Scientist: What is the target, and what do we start from?

Colleague: The target is a cytochrome c domain-containing protein from Gammaproteobacteria, and the binder is an antibody Fv. Structures and binding changes alike come from a prediction model, not from measurement.

Target: MIEGIEMKKYIGLLAVASMAVMNTAQAAGNIETGRALSTQCSFCHGTYGMSSSEQFPNIAGQKESYLVTQLKKYKSGDRADVTMAAIVGPLNDQNIEDLAAYFAANSTVASYDFATETLLIPYLGIGDSMFQVELKLSSPDPLTFTVSGVQER

Starting design: VH: QVQLVQSGAEVKKPGSSVKVSCKASGGTISGYLISWVRQAPGQGLEWMGGIFPLAGIKNYAQKFQGRVTITADESTSTAYMELSSLRSEDTAVYYCARYNLFLLLDDPPVVWGQGTMVTVSS VL: QSVLTQPPSVSGAPGQRVTISCTGGNSYIGLGDELHWYQQLPGAAPKLLIYGNDQRASGVPDRFSGSQSGTSASLAITGLQADDEADYYCQSLDLDTRRLFFGGGTQLTVL

This is the structural model for those sequences.
Amino acid sequence: MIEGIEMKKYIGLLAVASMAVMNTAQAAGNIETGRALSTQCSFCHGTYGMSSSEQFPNIAGQKESYLVTQLKKYKSGDRADVTMAAIVGPLNDQNIEDLAAYFAANSTVASYDFATETLLIPYLGIGDSMFQVELKLSSPDPLTFTVSGVQER
Amino acid sequence: QVQLVQSGAEVKKPGSSVKVSCKASGGTISGYLISWVRQAPGQGLEWMGGIFPLAGIKNYAQKFQGRVTITADESTSTAYMELSSLRSEDTAVYYCARYNLFLLLDDPPVVWGQGTMVTVSS
Amino acid sequence: QSVLTQPPSVSGAPGQRVTISCTGGNSYIGLGDELHWYQQLPGAAPKLLIYGNDQRASGVPDRFSGSQSGTSASLAITGLQADDEADYYCQSLDLDTRRLFFGGGTQLTVL
Repeated sequence: MIEGIEMKKYIGLLAVASMAVMNTAQAAGNIETGRALSTQCSFCHGTYGMSSSEQFPNIAGQKESYLVTQLKKYKSGDRADVTMAAIVGPLNDQNIEDLAAYFAANSTVASYDFATETLLIPYLGIGDSMFQVELKLSSPDPLTFTVSGVQER
Repeated sequence: QVQLVQSGAEVKKPGSSVKVSCKASGGTISGYLISWVRQAPGQGLEWMGGIFPLAGIKNYAQKFQGRVTITADESTSTAYMELSSLRSEDTAVYYCARYNLFLLLDDPPVVWGQGTMVTVSS
Repeated sequence: QSVLTQPPSVSGAPGQRVTISCTGGNSYIGLGDELHWYQQLPGAAPKLLIYGNDQRASGVPDRFSGSQSGTSASLAITGLQADDEADYYCQSLDLDTRRLFFGGGTQLTVL
């Protein structure tokens, strides 16, 4: 009896929270669409957002919300730059979110996932090639890892 | 709708220079890559260099580095290619092409000029 | 990636299918680069057929198609017509060096 009442109360709270999230959810950036749109950005900022020129900063791995905010500011003129304003001018809000998702996903920073016990190295240069390398924790003491994935980028 | 109109044919002597113009009629050049490509008689297409005026970027093929100068006048929507120290092997048709790098737009992906014959003979 | 290799010539009879290959010298063709295909009729400027590896330019019949796998790309022409007799070029753009590369061209003969 009592368990049934408490379960309905919690189910109701979860349903309200789910609807609130869905009601406030905007279309998230699509990484594949962002990649398809990225050519003109990459012409200056480099493949994957890794610039080879001192004139143009890296944008790979930048925070997604920061990229969205800055692209919108270039488009509105709140951040002044004639070149970036012209580049972002034709973009709609969904394009900006897609591009931001793509470039943010191209992180250069190694990260550790405690749940899977894996270290991800997103960009490892070997000669003229770039690799994504995944290392699985094999022992915490002594600290040791084994290679669990390698993908050329 | 957009057309690239190039300057007329030229006959030049060895050691001189030639400057070919490429005007975008019905469009602009500022946000586009303008590429210069030549074709000697009976030969293939050979990239010479390009300019992206909006960001002030210029690139030259290594073969032409030091002899080619590519410029743009955004106010007239005109790109220029100048080739110096001409030799007989520089006899070719010279093309400009406008590349739309942002293919989301409805603009054509590539537009070619009609070509400019440059003949280098003594 | 600085060299794009095409066969010097290919031939086919009317109504047949032909393919023209374009092979890069390294693995960089697929690393964000775009491949274009051009048709050049005698005495004319090049005409865009295929952009972005497999997208047909406006007004190009669907019997022209492009594909890419690894460091190799292919232009396929089905239902060959006499008017298809031309030179065909592939072209890549290297986004990091901002250089364009043309294949050596392929002469298509329709027998």

Scientist: How does it sit?

Colleague: I'll mark heavy-chain residues H: and light-chain residues L:, leaving target residues unprefixed and numbering each chain sequentially, not by an antibody scheme. The target's helical F43 is surrounded by H:L33, H:F52, H:I57, H:L101, L:L95 and L:R98. CDR-H2 also covers F56 and the helix bearing T83, A86 and I87, while CDR-H3 reaches L37, Q40 and P90. CDR-L3 supplies hydrogen bonds. This is our working design until a mutant beats it.

Scientist: Will the target be bound less tightly after H:F52S, H:I57T and L:Y28P?

Colleague: Yes, far less tightly, the model predicts, and it cannot place the mutant reliably. In CDR-H2, H:F52 and H:I57 cover F43, the latter also touching F56; L:Y28 meets D128. Small polar replacements probably leave those aromatic rings poorly covered, though no single mutation can be blamed.

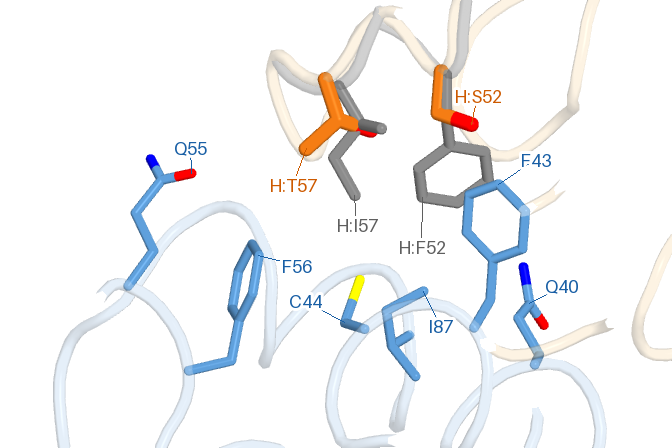
H:F52S and H:I57T laid onto the earlier pose near F43 and F56, with old side chains gray, new ones orange and target residues blue. Throughout, dashed lines are the polar contacts of just the one model drawn; the discussion ignores those that don't recur across predictions.

Scientist: Can you tell me whether H:L101K improves or worsens binding?

Colleague: It worsens predicted binding. This CDR-H3 leucine rests against F43, whereas lysine only grazes Q40. A charged tip seems a poor substitute for a nonpolar contact.

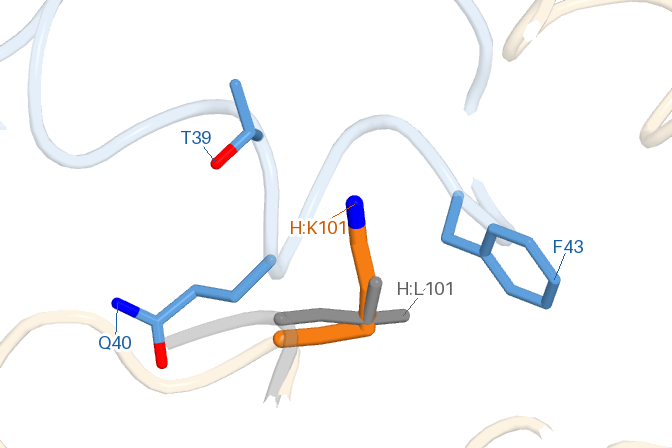
H:L101K beside T39, Q40 and F43.

Scientist: Judge the H:L54M mutant: does binding drop?

Colleague: Yes, it is predicted to drop. Both side chains lie against T83, A86 and I87, and the backbone hydrogen bond to T83 survives. The contacts don't explain the loss.

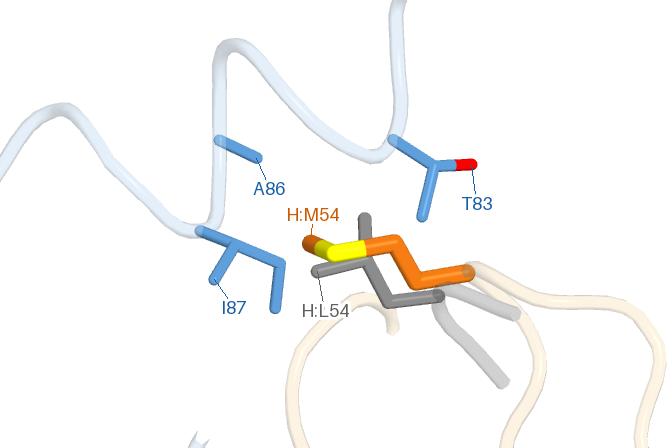
H:L54M beside T83, A86 and I87.

Scientist: Where does H:L101V stand relative to the working design?

Colleague: Behind it in predicted binding. Valine still touches F43, but H:L54 loses A86 and I87, and H:I57 loses F43. The shorter side chain may change how the antibody seats itself. Together with lysine, that suggests both leucine's reach and its nonpolar character matter.

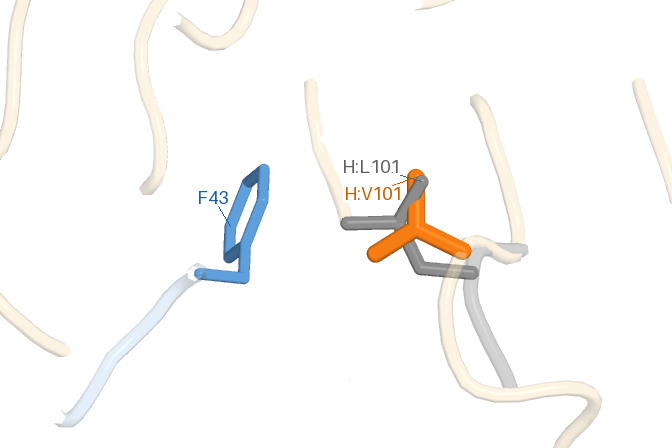
H:L101V beside F43, with the old binder laid onto the new pose.

Scientist: Will the target be held less tightly after L:L31M?

Colleague: No, about equally tightly in the model. This CDR-L1 leucine brushes Y48, and methionine brushes T47 and Y48. Such marginal contacts probably contribute little, so we keep leucine.

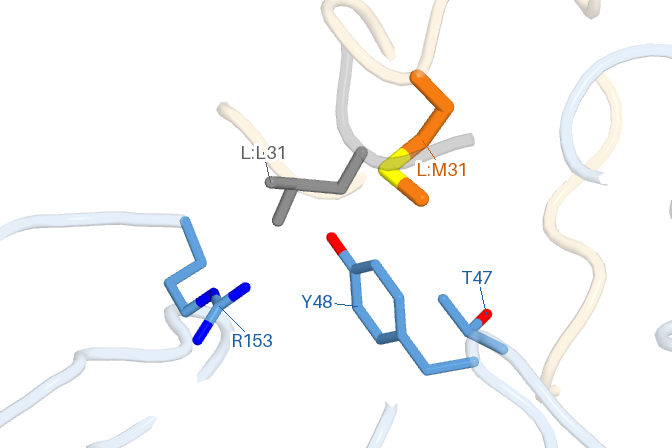
L:L31M near T47, Y48 and R153.

Scientist: Do H:G31S, L:D96F and L:R98F together improve or worsen binding?

Colleague: They worsen it greatly in the prediction, leaving no trustworthy pose. H:G31 has no consistent contact, but L:D96 hydrogen-bonds to T47, and L:R98 to the backbone of F43 and C44. Phenylalanine side chains cannot make those bonds, a likely cause, though the mutations aren't separated.

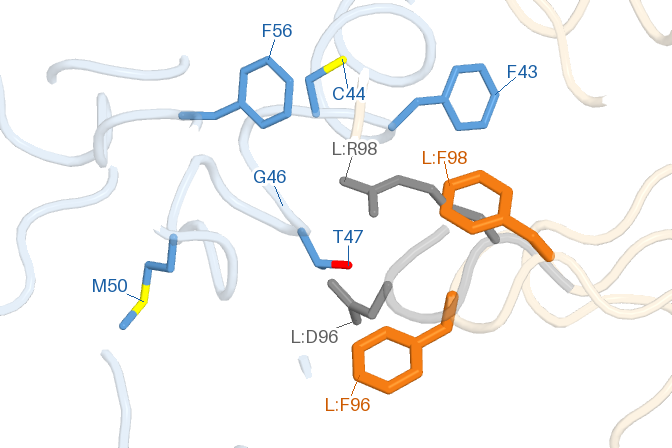
L:D96F and L:R98F near F43, C44 and T47.

Scientist: Judge L:R98M alone: does binding drop?

Colleague: Yes, predicted binding drops steeply, and the placement becomes uncertain. Methionine could mimic the arginine's nonpolar stem against F43, but it cannot donate hydrogen bonds to the backbone of F43 and C44. I infer that the arginine's polar head is an anchor.

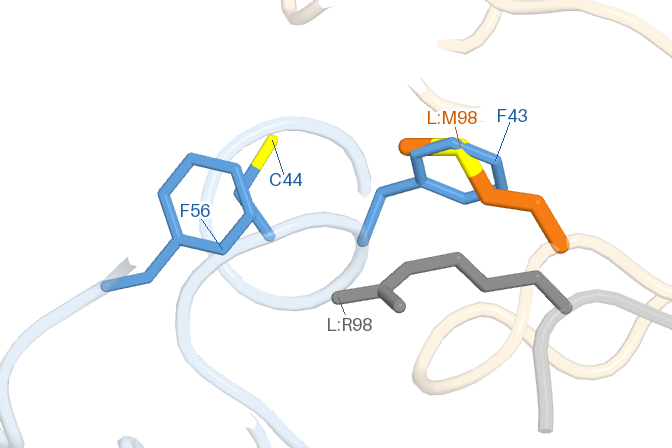
L:R98M laid onto the earlier pose near F43, C44 and F56.

Scientist: How does H:I57L compare with the working design?

Colleague: It is roughly level in predicted binding. Leucine covers F43 and F56 as isoleucine does, so either branching pattern seems to suit these rings. Isoleucine stays.

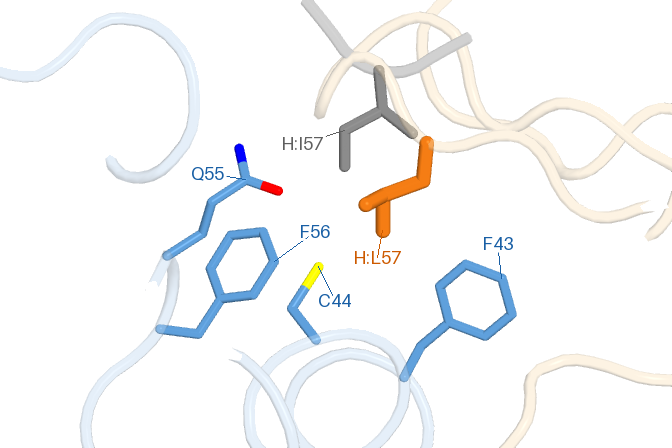
H:I57L beside F43 and F56.

Scientist: Will the target be bound less tightly after H:L101I, L:L31F and L:R98I?

Colleague: Yes, the expected binding is much weaker, with no dependable pose. The mutant alters the F43 contact of H:L101 and the faint Y48 contact of L:L31, and removes the hydrogen-bonding head of L:R98. Given L:R98M, that last change could suffice, but the others may contribute.

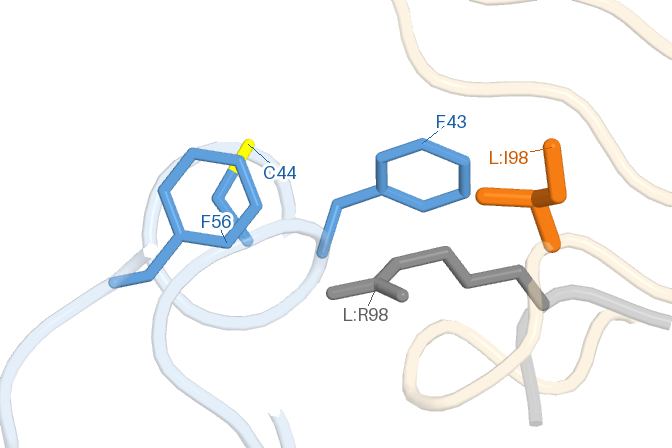
L:R98I laid onto the earlier pose near F43, C44 and F56.

Scientist: Can you tell me whether H:A55L, L:S27N and L:L31M help or hurt?

Colleague: They hurt predicted binding badly, and the model finds no convincing arrangement. L:S27 only skims E152, and L:L31M is neutral alone. H:A55 sits against F56, so leucine may be too bulky there, but that remains a suspicion.

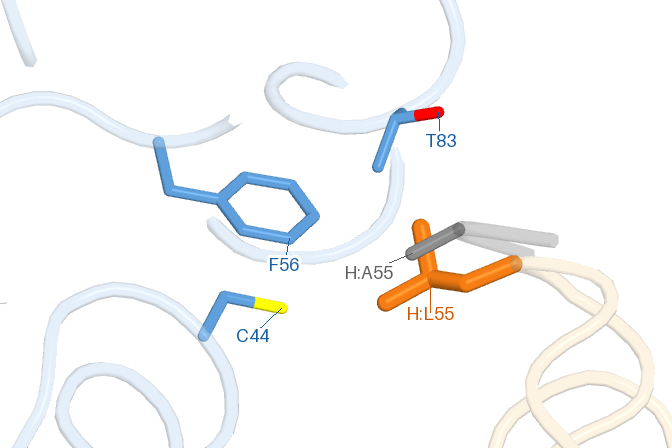
H:A55L near C44, F56 and T83.

Scientist: Judge H:A55P: does binding drop?

Colleague: No, it climbs in the prediction. Proline keeps alanine's contact with F56 and adds C44 and T83. H:F52 gains Q40, C44 and I87, while H:L54 gives up A86, I87 and its backbone hydrogen bond to T83. The compact ring probably fills this spot better and may stiffen CDR-H2. This becomes the working design.

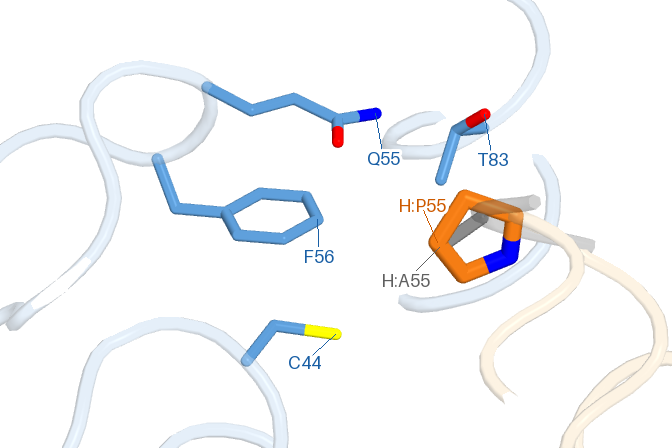
H:A55P among C44, F56 and T83.

Scientist: Where does a mutant with H:F102H, H:L104I and H:L105V stand against that?

Colleague: Far behind in modelled binding. In CDR-H3, H:F102 now lies against L37, Q40, I87 and L91; histidine gains a hydrogen bond to Q40 but loses L37 and I87. H:I104 loses leucine's contact with A36, and H:V105 scarcely reaches L37. The backbone bond between H:L101 and Q40 also goes, as does L:L95's contact with S42. The new bond apparently cannot offset these combined losses.

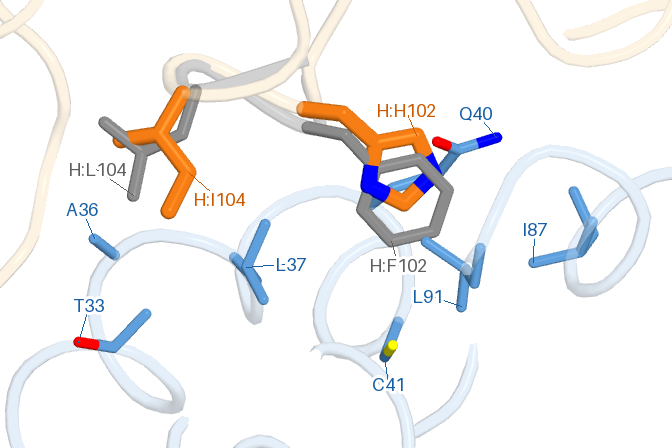
H:F102H and H:L104I near A36, L37, Q40, I87 and L91.

Scientist: Will the target be held less tightly after H:F52M, H:K58I and H:N100Y?

Colleague: No, more tightly, according to the model. Methionine keeps F43 but gives up phenylalanine's contacts with Q40, C44 and I87. Neither residue at H:58 touches the target consistently, and H:100 trades a glancing contact with Q40 for one with P90. These contacts don't explain the gain, and no one mutation earns the credit. All three enter the working design.

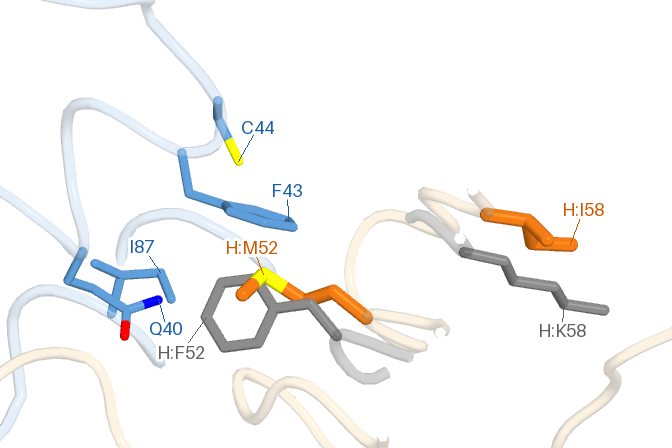
H:F52M and H:K58I, with target residues Q40, F43, C44 and I87.

Scientist: Does L:Y28I improve or worsen binding?

Colleague: Neither; it looks neutral in the prediction. By now tyrosine makes no lasting target contact, and neither does isoleucine. L:L31 picks up R153 without evident benefit. Tyrosine remains.

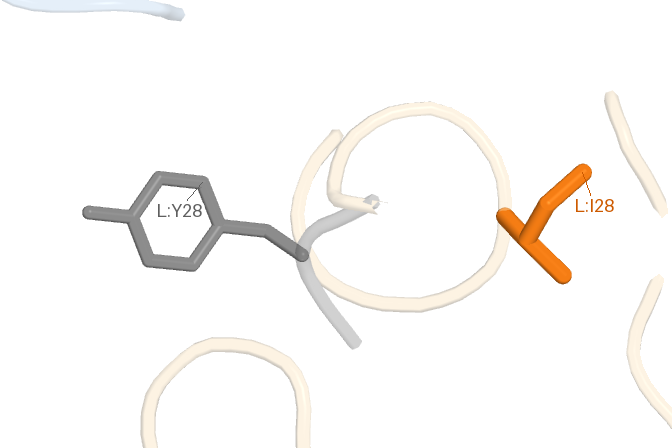
L:Y28I, with the old binder laid onto the new pose and no target residue close enough to draw.

Scientist: Judge H:G31T: does binding drop?

Colleague: No, predicted binding rises. This CDR-H1 glycine now hydrogen-bonds to Q40 through its backbone. Threonine preserves that bond and adds a side chain against A86 and I87, plausibly filling space that glycine leaves empty. It joins the working design.

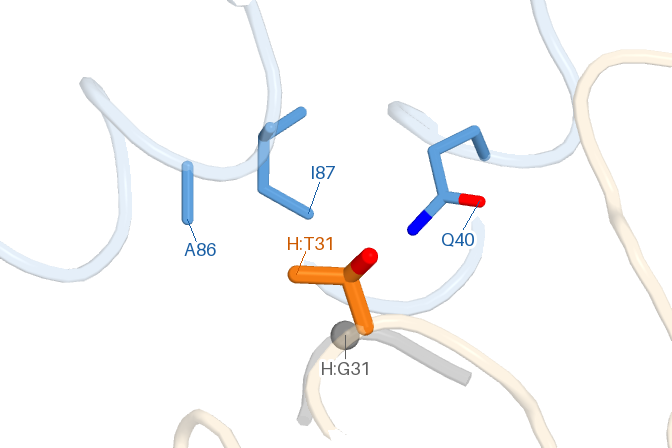
H:G31T beside Q40, A86 and I87.

Scientist: Where do H:L103Y, H:D107E and L:E34D leave us relative to the working design?

Colleague: About level in computed binding. H:L103 only grazes A36, whereas tyrosine rests on T39. H:107 makes no regular contact either way. Aspartate at L:34 keeps glutamate's hydrogen bond to T39 but loses its packing there, and H:L54 gains V82. Small gains and losses may cancel, and none of these mutations is kept.

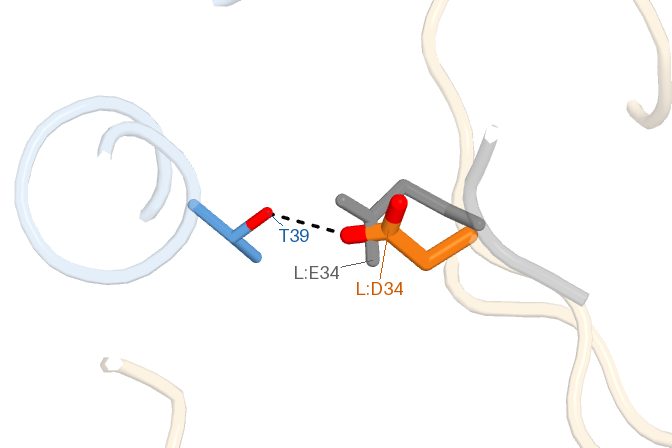
L:E34D beside T39.

Scientist: Which design comes out best overall?

Colleague: The one carrying H:G31T, H:F52M, H:A55P, H:K58I and H:N100Y. Its predicted binding is far better than the starting design's, and its interface is modelled with confidence.

Final design: VH: QVQLVQSGAEVKKPGSSVKVSCKASGGTISTYLISWVRQAPGQGLEWMGGIMPLPGIINYAQKFQGRVTITADESTSTAYMELSSLRSEDTAVYYCARYYLFLLLDDPPVVWGQGTMVTVSS VL: QSVLTQPPSVSGAPGQRVTISCTGGNSYIGLGDELHWYQQLPGAAPKLLIYGNDQRASGVPDRFSGSQSGTSASLAITGLQADDEADYYCQSLDLDTRRLFFGGGTQLTVL

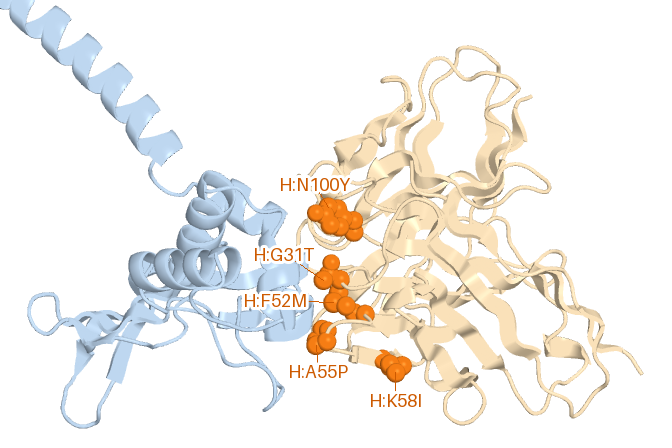
The whole final complex, with the target pale blue, the binder pale orange and side chains that differ from the start as orange spheres.

Scientist: So what does this target want from a binder?

Colleague: The predictions favor a nonpolar enclosure around F43, made by H:L33, H:M52, H:I57, H:L101, L:L93 and L:L95. Leucine is preferred at H:101, while H:57 accepts leucine or isoleucine. They favor compact side chains nearby: proline at H:55 against C44, F56 and T83, and threonine at H:31 against A86 and I87. H:F102, H:L104 and H:L105 provide hydrophobic cover from A36 and L37 across to I87 and L91.

The clearest polar need is arginine at L:98, bonding to the backbone of F43 and C44. It is accompanied by L:D96 at T47, L:E34 at T39, and backbone bonds from H:31 and H:101 to Q40.

The predictions argue against nonpolar replacements for L:R98, lysine or valine at H:101, and methionine at H:54. Less certainly, because those mutations come in groups, they disfavor small polar residues at H:52 and H:57, bulk at H:55, and thinning the hydrophobic cover of CDR-H3.